# Designing a minibinder for a MarR family regulator

The target is a DNA-binding MarR family transcriptional regulator from Burkholderiaceae.

Target sequence: MIKTMEKRRTPLAKQAGSTKTGAPPSRVSYVVGQLDRLLKRSLIDVLGEFGLTLPQFTALSVISASGAMTNAKLAERSFITPQSANEVVKTMEANGWVGRVGHPTHGRLIHLFLTDEGRRVLRECDSAIDALEASMLDGVTEIPVDTLRKVLQRCVSNLRG

Starting binder: HLSQEEKEEIAEELLDEAAPKLYFYGRQIDKYEDKDPELAQKYRDQRNEMMETYKRRIDAVFQ

The two are predicted to dock like this:
């Protein structure tokens, strides 16, 4: 009888007071996946107020940090295909956020850089995202934020090789 | 007389050299844009002059 299984569950959800036992802790990778989905949703909402998509914001950030870079390097650092990077760049160039420098007949030499408008838009987005990150980290006291960042960066490095 | 491949390598090194300078000028412009617009404009002018120099050096490689 299916009902008997439900009765075996302790009505004293608490034997309660002790909360340390039961299911094993979730895998770190599962928690990272949950955080990624929630954060990505919030980022899309924030960026949308500035007319940016998440891939566009990522590309602006990556280019800004380097000063300039090729499309191939952008794709690599943004974890997207060269085709996707090229599409993102075309839109950002049409919006006036990205410029090109290099030789017109040697496409692989072309380096992408942020225009003054691209840096301005990125700066405004960064401010809004700083507020979002502060909200995400509210009440996190178990370790310093810099330590959390370093641990996550190590995990990224381990999976890249 | 340089090959096309050698010319491309020289131009790529010039562009790679310019990249951190673009980063530096971008940081200075953003730092002063609201606080000291005249200083921000001086950094913008310096960035533009630097980029023009790199464009001329790259063009000269392919002449």
């Amino acid at each position: 009888m299916i009902k008997t299984m439900e009765k075996r569950r302790t009505p004293l959800a608490k034997q309660a007071g002790s909360t340390k036992t039961g299911a094993p802790p979730s895998r770190v990778s599962y928690v990272v996946g949950q955080l990624d989905r929630l954060l990505k949703r919030s980022l899309i909402d924030v960026l949308g107020e500035f007319g940016l998509t998440l891939p566009q914001f990522t590309a602006l950030s990556v280019i800004s940090a380097s000063g300039a870079m090729t499309n191939a390097k952008l794709a690599e650092r943004s974890f997207i295909t060269p085709q996707s990077a090229n599409e993102v760049v075309k839109t950002m160039e049409a919006n006036g956020w990205v410029g090109r420098v290099g030789h017109p007949t040697h496409g692989r030499l072309i380096h992408l850089f942020l225009t003054d408008e691209g840096r301005r838009v990125l700066r405004e987005c960064d401010s809004a995202i700083d507020a979002l990150e502060a909200s995400m980290l509210d009440g996190v006291t178990e370790i310093p934020v810099d330590t959390l960042r370093k641990v996550l960066q190590r995990c990224v490095s381990n999976l890249r090789g | 007389h340089l090959s096309q491949e050698e010319k491309e390598e020289i131009a790529e090194e010039l562009l790679d050299e310019a990249a951190p300078k673009l980063y530096f000028y971008g940081r200075q412009i953003d730092k002063y844009e609201d606080k000291d617009p005249e200083l921000a404009q001086k950094y913008r002018d310096q960035r533009n002059e630097m980029m023009e120099t790199y464009k001329r050096r790259i063009d000269a490689v392919f002449q």

All structures and binding effects described here are computer predictions, not laboratory measurements.

## 1. Positions 47 and 55

The first variant changes R to K at position 47 and K to Q at position 55, both in the binder's second helix. R47 forms a salt bridge with target D116, and K55 rests against target V101.

Predicted affinity is lower, so the starting design remains the reference. K47 keeps the bridge but puts its positive charge near target R119. Q55 hydrogen-bonds to the backbone of target G102, which binder I58 now also touches. Repulsion at 47 may outweigh these gains, although the mutations are not separated here.

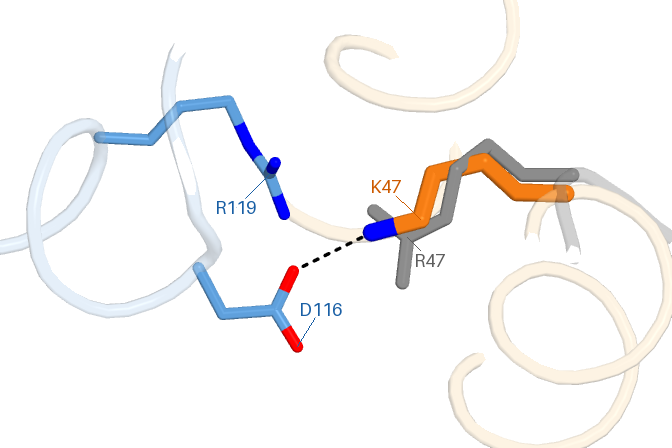
R to K at position 47 beside target D116 and R119, with the old side chain gray, the new one orange and target residues blue. These views use one predicted model apiece and draw its polar contacts as dashes; the text follows the consensus of the predictions, so the two can differ.

## 2. Position 26

In the first helix, G to R at position 26 replaces a residue that only grazes target R119.

The mutation is computed to be strongly unfavorable, and no reliable binding arrangement emerges. Glycine has no side chain, so arginine probably crowds this spot while bringing positive charge toward R119.

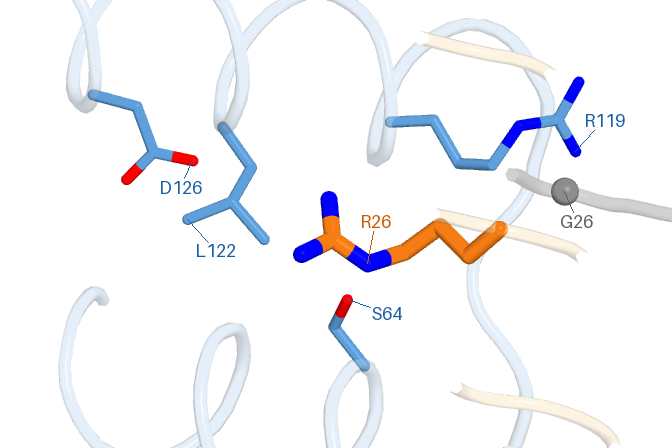
G to R at position 26, with target S64, R119, L122 and D126.

## 3. Position 12

Binder E12, in the first helix, pairs with target R108 and touches L109. The mutation is E to D at position 12.

The modelled interaction gets much weaker, leaving the binder's placement uncertain. Aspartate keeps the charge but is one carbon shorter, which suggests that reaching R108 matters. Its poorer helix-forming tendency may also contribute.

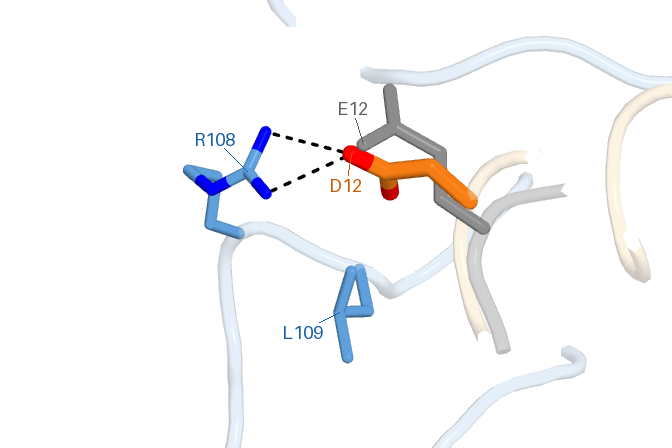
E to D at position 12, with target R108 and L109.

## 4. Positions 15 and 19

This variant combines L to N at position 15 with A to W at position 19, both in the first helix. L15 nestles among target V101, G102, L109 and H111, while A19 meets A68.

It comes out far behind in the prediction, without a dependable complex. Asparagine puts a polar group on a largely nonpolar patch, and tryptophan may be too bulky for alanine's place. Either could be responsible.

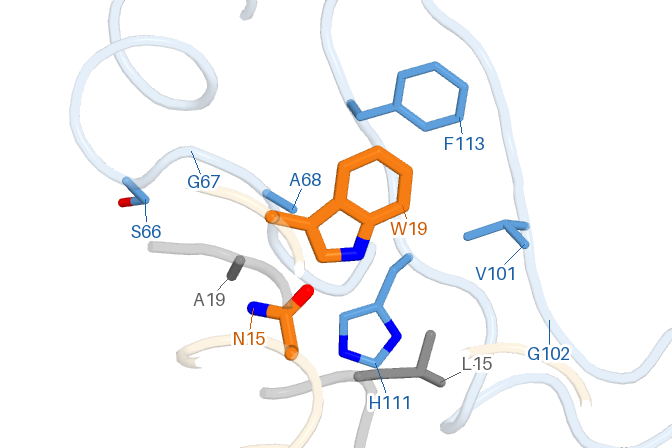
L to N at position 15 and A to W at position 19, with target S66, G67, A68, V101, G102, H111 and F113.

## 5. Positions 44 and 59

The second helix receives R to H at position 44 and D to N at position 59. R44 lies against target D116 and forms a salt bridge with it, whereas D59 merely brushes target H103.

Predicted affinity is much lower, and the binder finds no convincing position. Histidine is shorter than arginine and mostly uncharged, so losing the bridge is the likelier cause, though neither mutation is isolated.

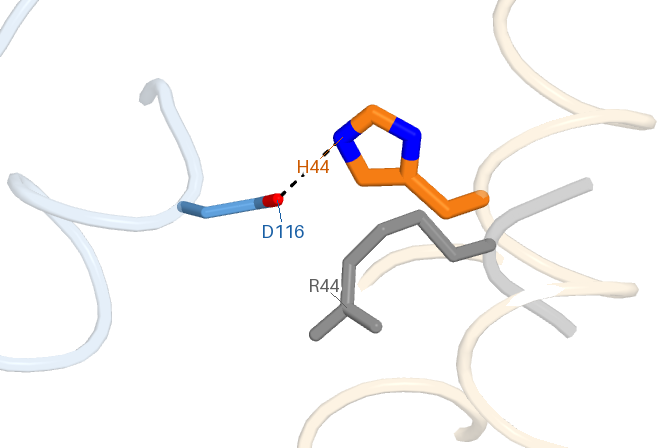
R to H at position 44, with target D116.

## 6. Position 30

Binder D30, in the first helix, forms salt bridges with target R119 and R123. Here the change is D to P at position 30.

This is computed to be very unfavorable, with no trustworthy bound structure. Proline cannot pair with either arginine, and its inability to donate a backbone hydrogen bond may also distort the helix.

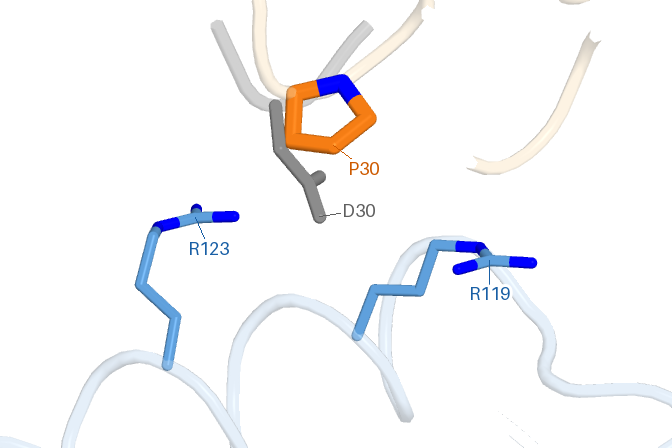
D to P at position 30, with target R119 and R123.

## 7. Position 24

F to Y at position 24 adds a hydroxyl to a first-helix residue with no consistent target contact.

Predicted affinity is essentially unchanged, and the reference keeps F24. Tyrosine makes no lasting contact either, which probably explains the indifference.

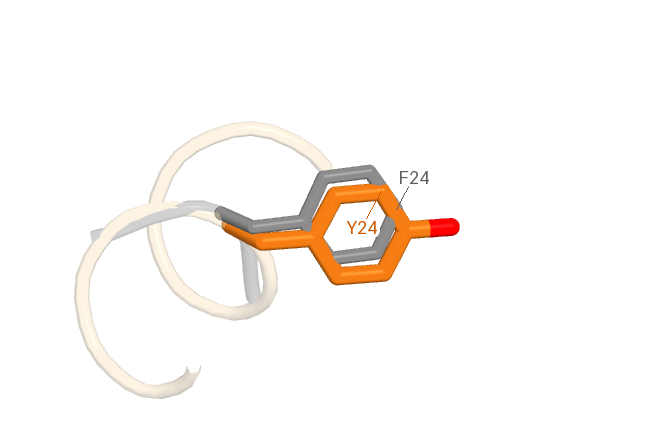
F to Y at position 24, with no target residue close enough to draw.

## 8. Position 29

Binder I29, in the first helix, makes only glancing contact with target D116. The variant carries I to K at position 29.

The modelled interaction becomes far weaker, and the docking is unreliable. So faint a contact does not explain the loss. Isoleucine may support the binder's own fold, or lysine may add unwelcome charge near the arginines around D116.

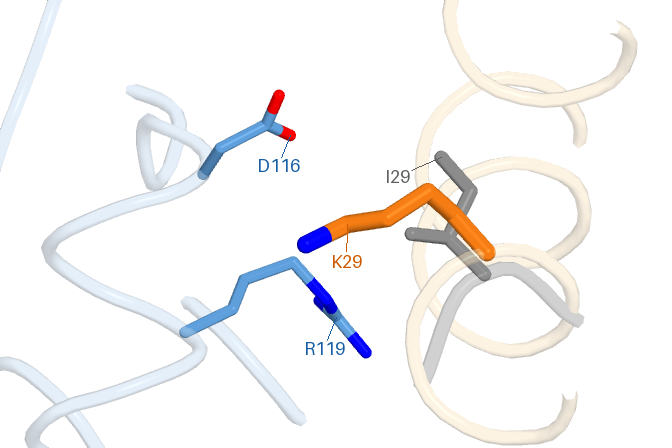
I to K at position 29, with target D116 and R119.

## 9. Position 30

D to E at position 30 lengthens the acidic side chain that bridges target R119 and R123.

The variant falls far behind in the prediction and has no credible binding mode. Since the charge is preserved, the site appears to require aspartate's particular geometry. An extra carbon may carry the carboxylate out of position between the arginines.

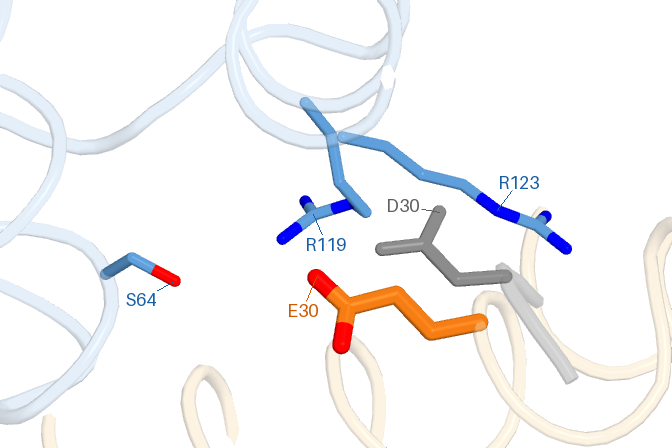
D to E at position 30, with target S64, R119 and R123.

## 10. Positions 26 and 47

G to Q at position 26 is paired with R to K at position 47. G26 sits just within reach of target R119, and R47 bridges to target D116.

Predicted affinity is sharply lower, with no well-defined complex. Glutamine is neutral, so crowding would explain both substitutions at 26 better than charge alone. K47 also appeared in the unfavorable first variant, however, and may share the blame.

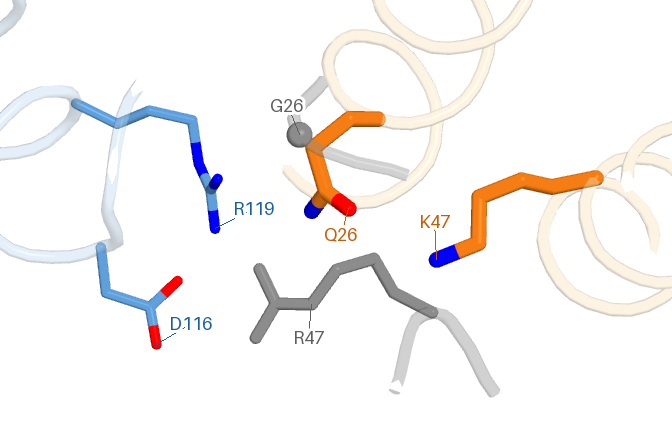
G to Q at position 26 and R to K at position 47, with target D116 and R119.

## 11. Positions 28 and 33

The mutations are Q to K at position 28 and E to V at position 33, both in the first helix. Neither original residue touches the target consistently.

The pair is computed to be favorable, and this variant becomes the reference. K28 still has no regular partner, but V33 now rests on target R123. Arginine has a hydrocarbon stem that can support a small nonpolar neighbor. That contact is a plausible source of the gain, though this comparison cannot exclude a role for K28.

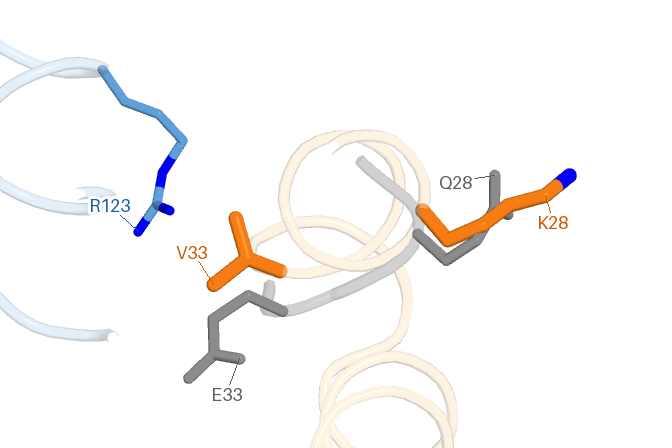
E to V at position 33 and Q to K at position 28, with target R123.

## 12. Position 55

K to Q at position 55 now appears alone. In the current reference, K55 has no persistent target contact.

The modelled interaction gets stronger, so Q55 joins K28 and V33 in the reference. Q55 lies against target G102 and hydrogen-bonds to its backbone, and binder I58 also gains contact with G102. Binder Q4 and F62 lose their contacts with target H106.

Glutamine's amide seems well suited to this accessible stretch of backbone. The result also points to K47 as the liability in the first variant, although the backgrounds differ.

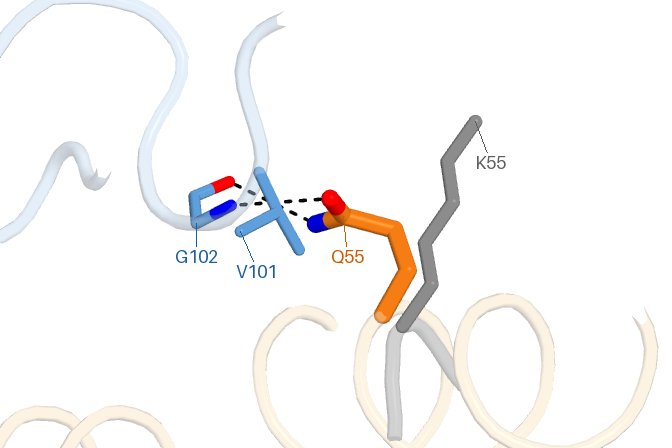
K to Q at position 55, with target V101 and G102.

## 13. Positions 11 and 23

The first helix takes A to P at position 11 and Y to F at position 23. A11 touches target L109, and Y23 leans on target A65.

Predicted affinity is far lower, and the binder cannot be placed with confidence. Proline within a helix is the chief suspect, since phenylalanine preserves the aromatic ring. A cost from removing the hydroxyl remains possible.

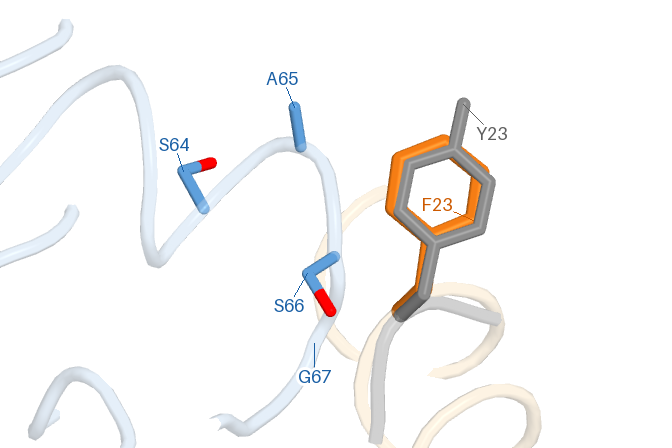
Y to F at position 23, with target S64, A65, S66 and G67.

## 14. Position 33

V to E at position 33 restores the starting residue where valine meets target R123.

The reversal comes out well behind in the prediction, and V33 stays. E33 still touches R123 but forms no salt bridge. Binder Q4 and F62 regain target H106, and the backbone of binder G26 hydrogen-bonds to R119, while Q55 loses its close fit against G102.

These mixed shifts do not readily explain so large a loss. The single mutation does show that the prediction prefers valine here, even beside an arginine.

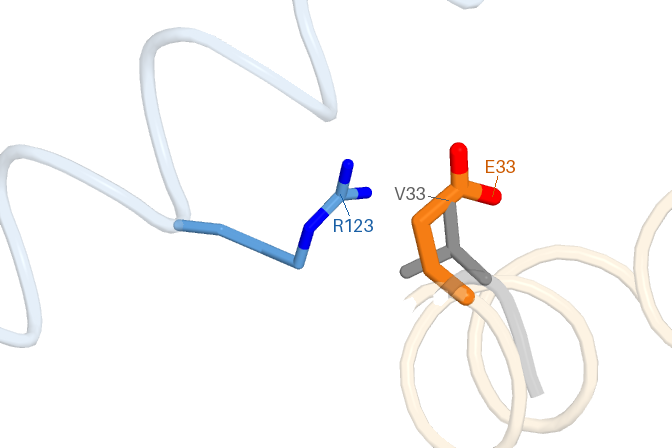
V to E at position 33, with target R123.

## 15. Positions 8 and 59

This variant makes E to D at position 8 and D to N at position 59. E8, in the first helix, hydrogen-bonds to target H106, bridges to R108 and touches L109. D59 only skims target G102.

The modelled interaction is about as strong as before, and neither mutation is kept. D8 loses the H106 bond but retains R108 and L109, while N59 remains peripheral. The H106 bond thus looks dispensable, and the tolerance of N59 strengthens the case against H44 in variant 5.

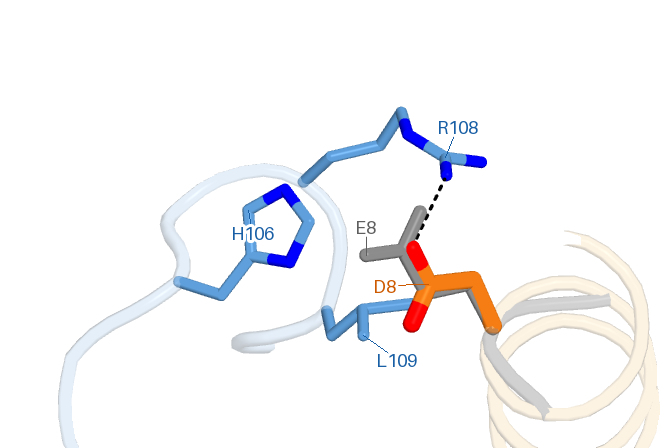
E to D at position 8, with target H106, R108 and L109.

## 16. Positions 8 and 55

E to M at position 8 accompanies Q to E at position 55. E8 engages target H106, R108 and L109, and Q55 contacts and hydrogen-bonds to target G102.

The combination is computed to be highly unfavorable. M8 touches the same residues but makes no hydrogen bond or salt bridge. E55 rests on V101 and loses the G102 bond. Elsewhere in the binder, E5 pairs with target R108, E12 touches L109, and I58 moves from G102 to H103.

The new contacts apparently cannot replace the lost polar ones, but the cost cannot be divided between the mutations.

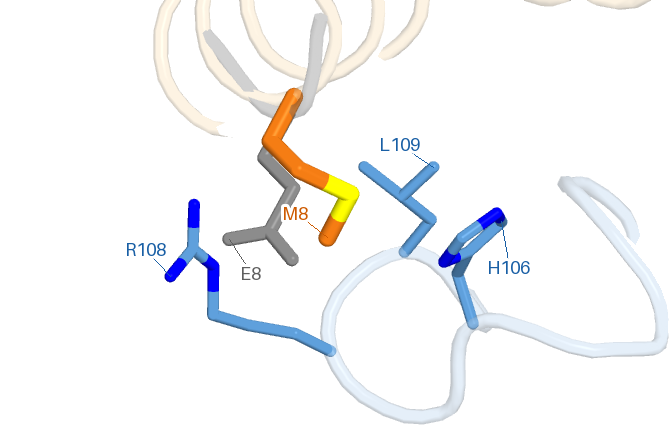
E to M at position 8, with target H106, R108 and L109.

## 17. Position 30

D to R at position 30 reverses the charge of the residue that bridges target R119 and R123 and lies against the latter.

Predicted affinity drops steeply, and no reliable complex remains. A long, positive side chain probably both crowds and repels the arginines. Together with proline and glutamate, this suggests that the site needs a short acid.

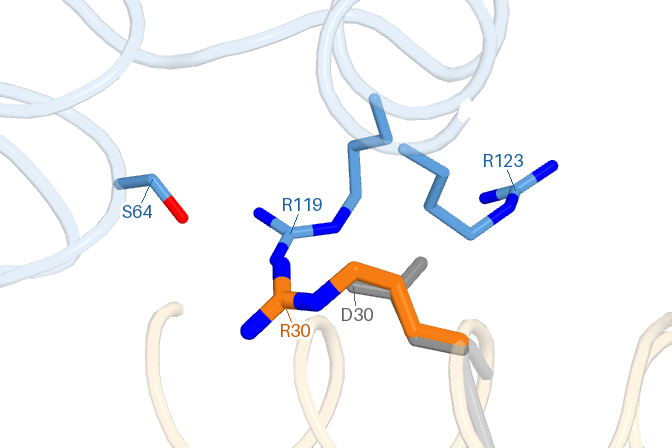
D to R at position 30, laid onto the earlier design's pose, with target S64, R119 and R123.

## What this target wants from a binder

The best design is variant 12, which comes out far ahead of the start in the prediction and has a confidently modelled interface. It carries Q to K at position 28, E to V at position 33 and K to Q at position 55.

Final binder: HLSQEEKEEIAEELLDEAAPKLYFYGRKIDKYVDKDPELAQKYRDQRNEMMETYQRRIDAVFQ

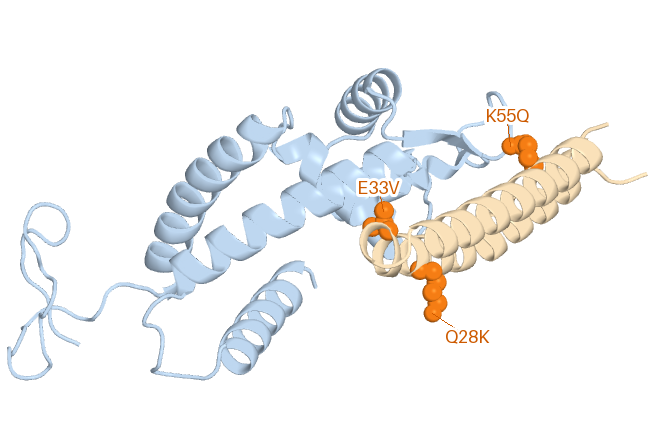
The final complex, with the target pale blue, the binder pale orange and side chains that differ from the start as orange spheres.

The predictions favor charges with the proper reach. Binder D30 pairs with target R119 and R123, and E12 with R108. Position 8 also meets R108 and appears to accept either acid. R44 and R47 pair with target D116, and arginine is the safer choice at both, though each was changed only alongside another mutation.

Between these charges, the modelled interface relies on nonpolar contact. Binder L15 covers target V101, G102, L109 and H111, supported by A11, A19, L22, Y23, M51, I58 and F62, whose individual contributions remain unresolved. The predictions also favor valine at 33 against target R123, glutamine at 55 against the G102 backbone, and glycine at 26.

They argue against proline within the first helix, added bulk at 26, lysine at 29, and changes of length at 12 or 30, even when the charge is preserved.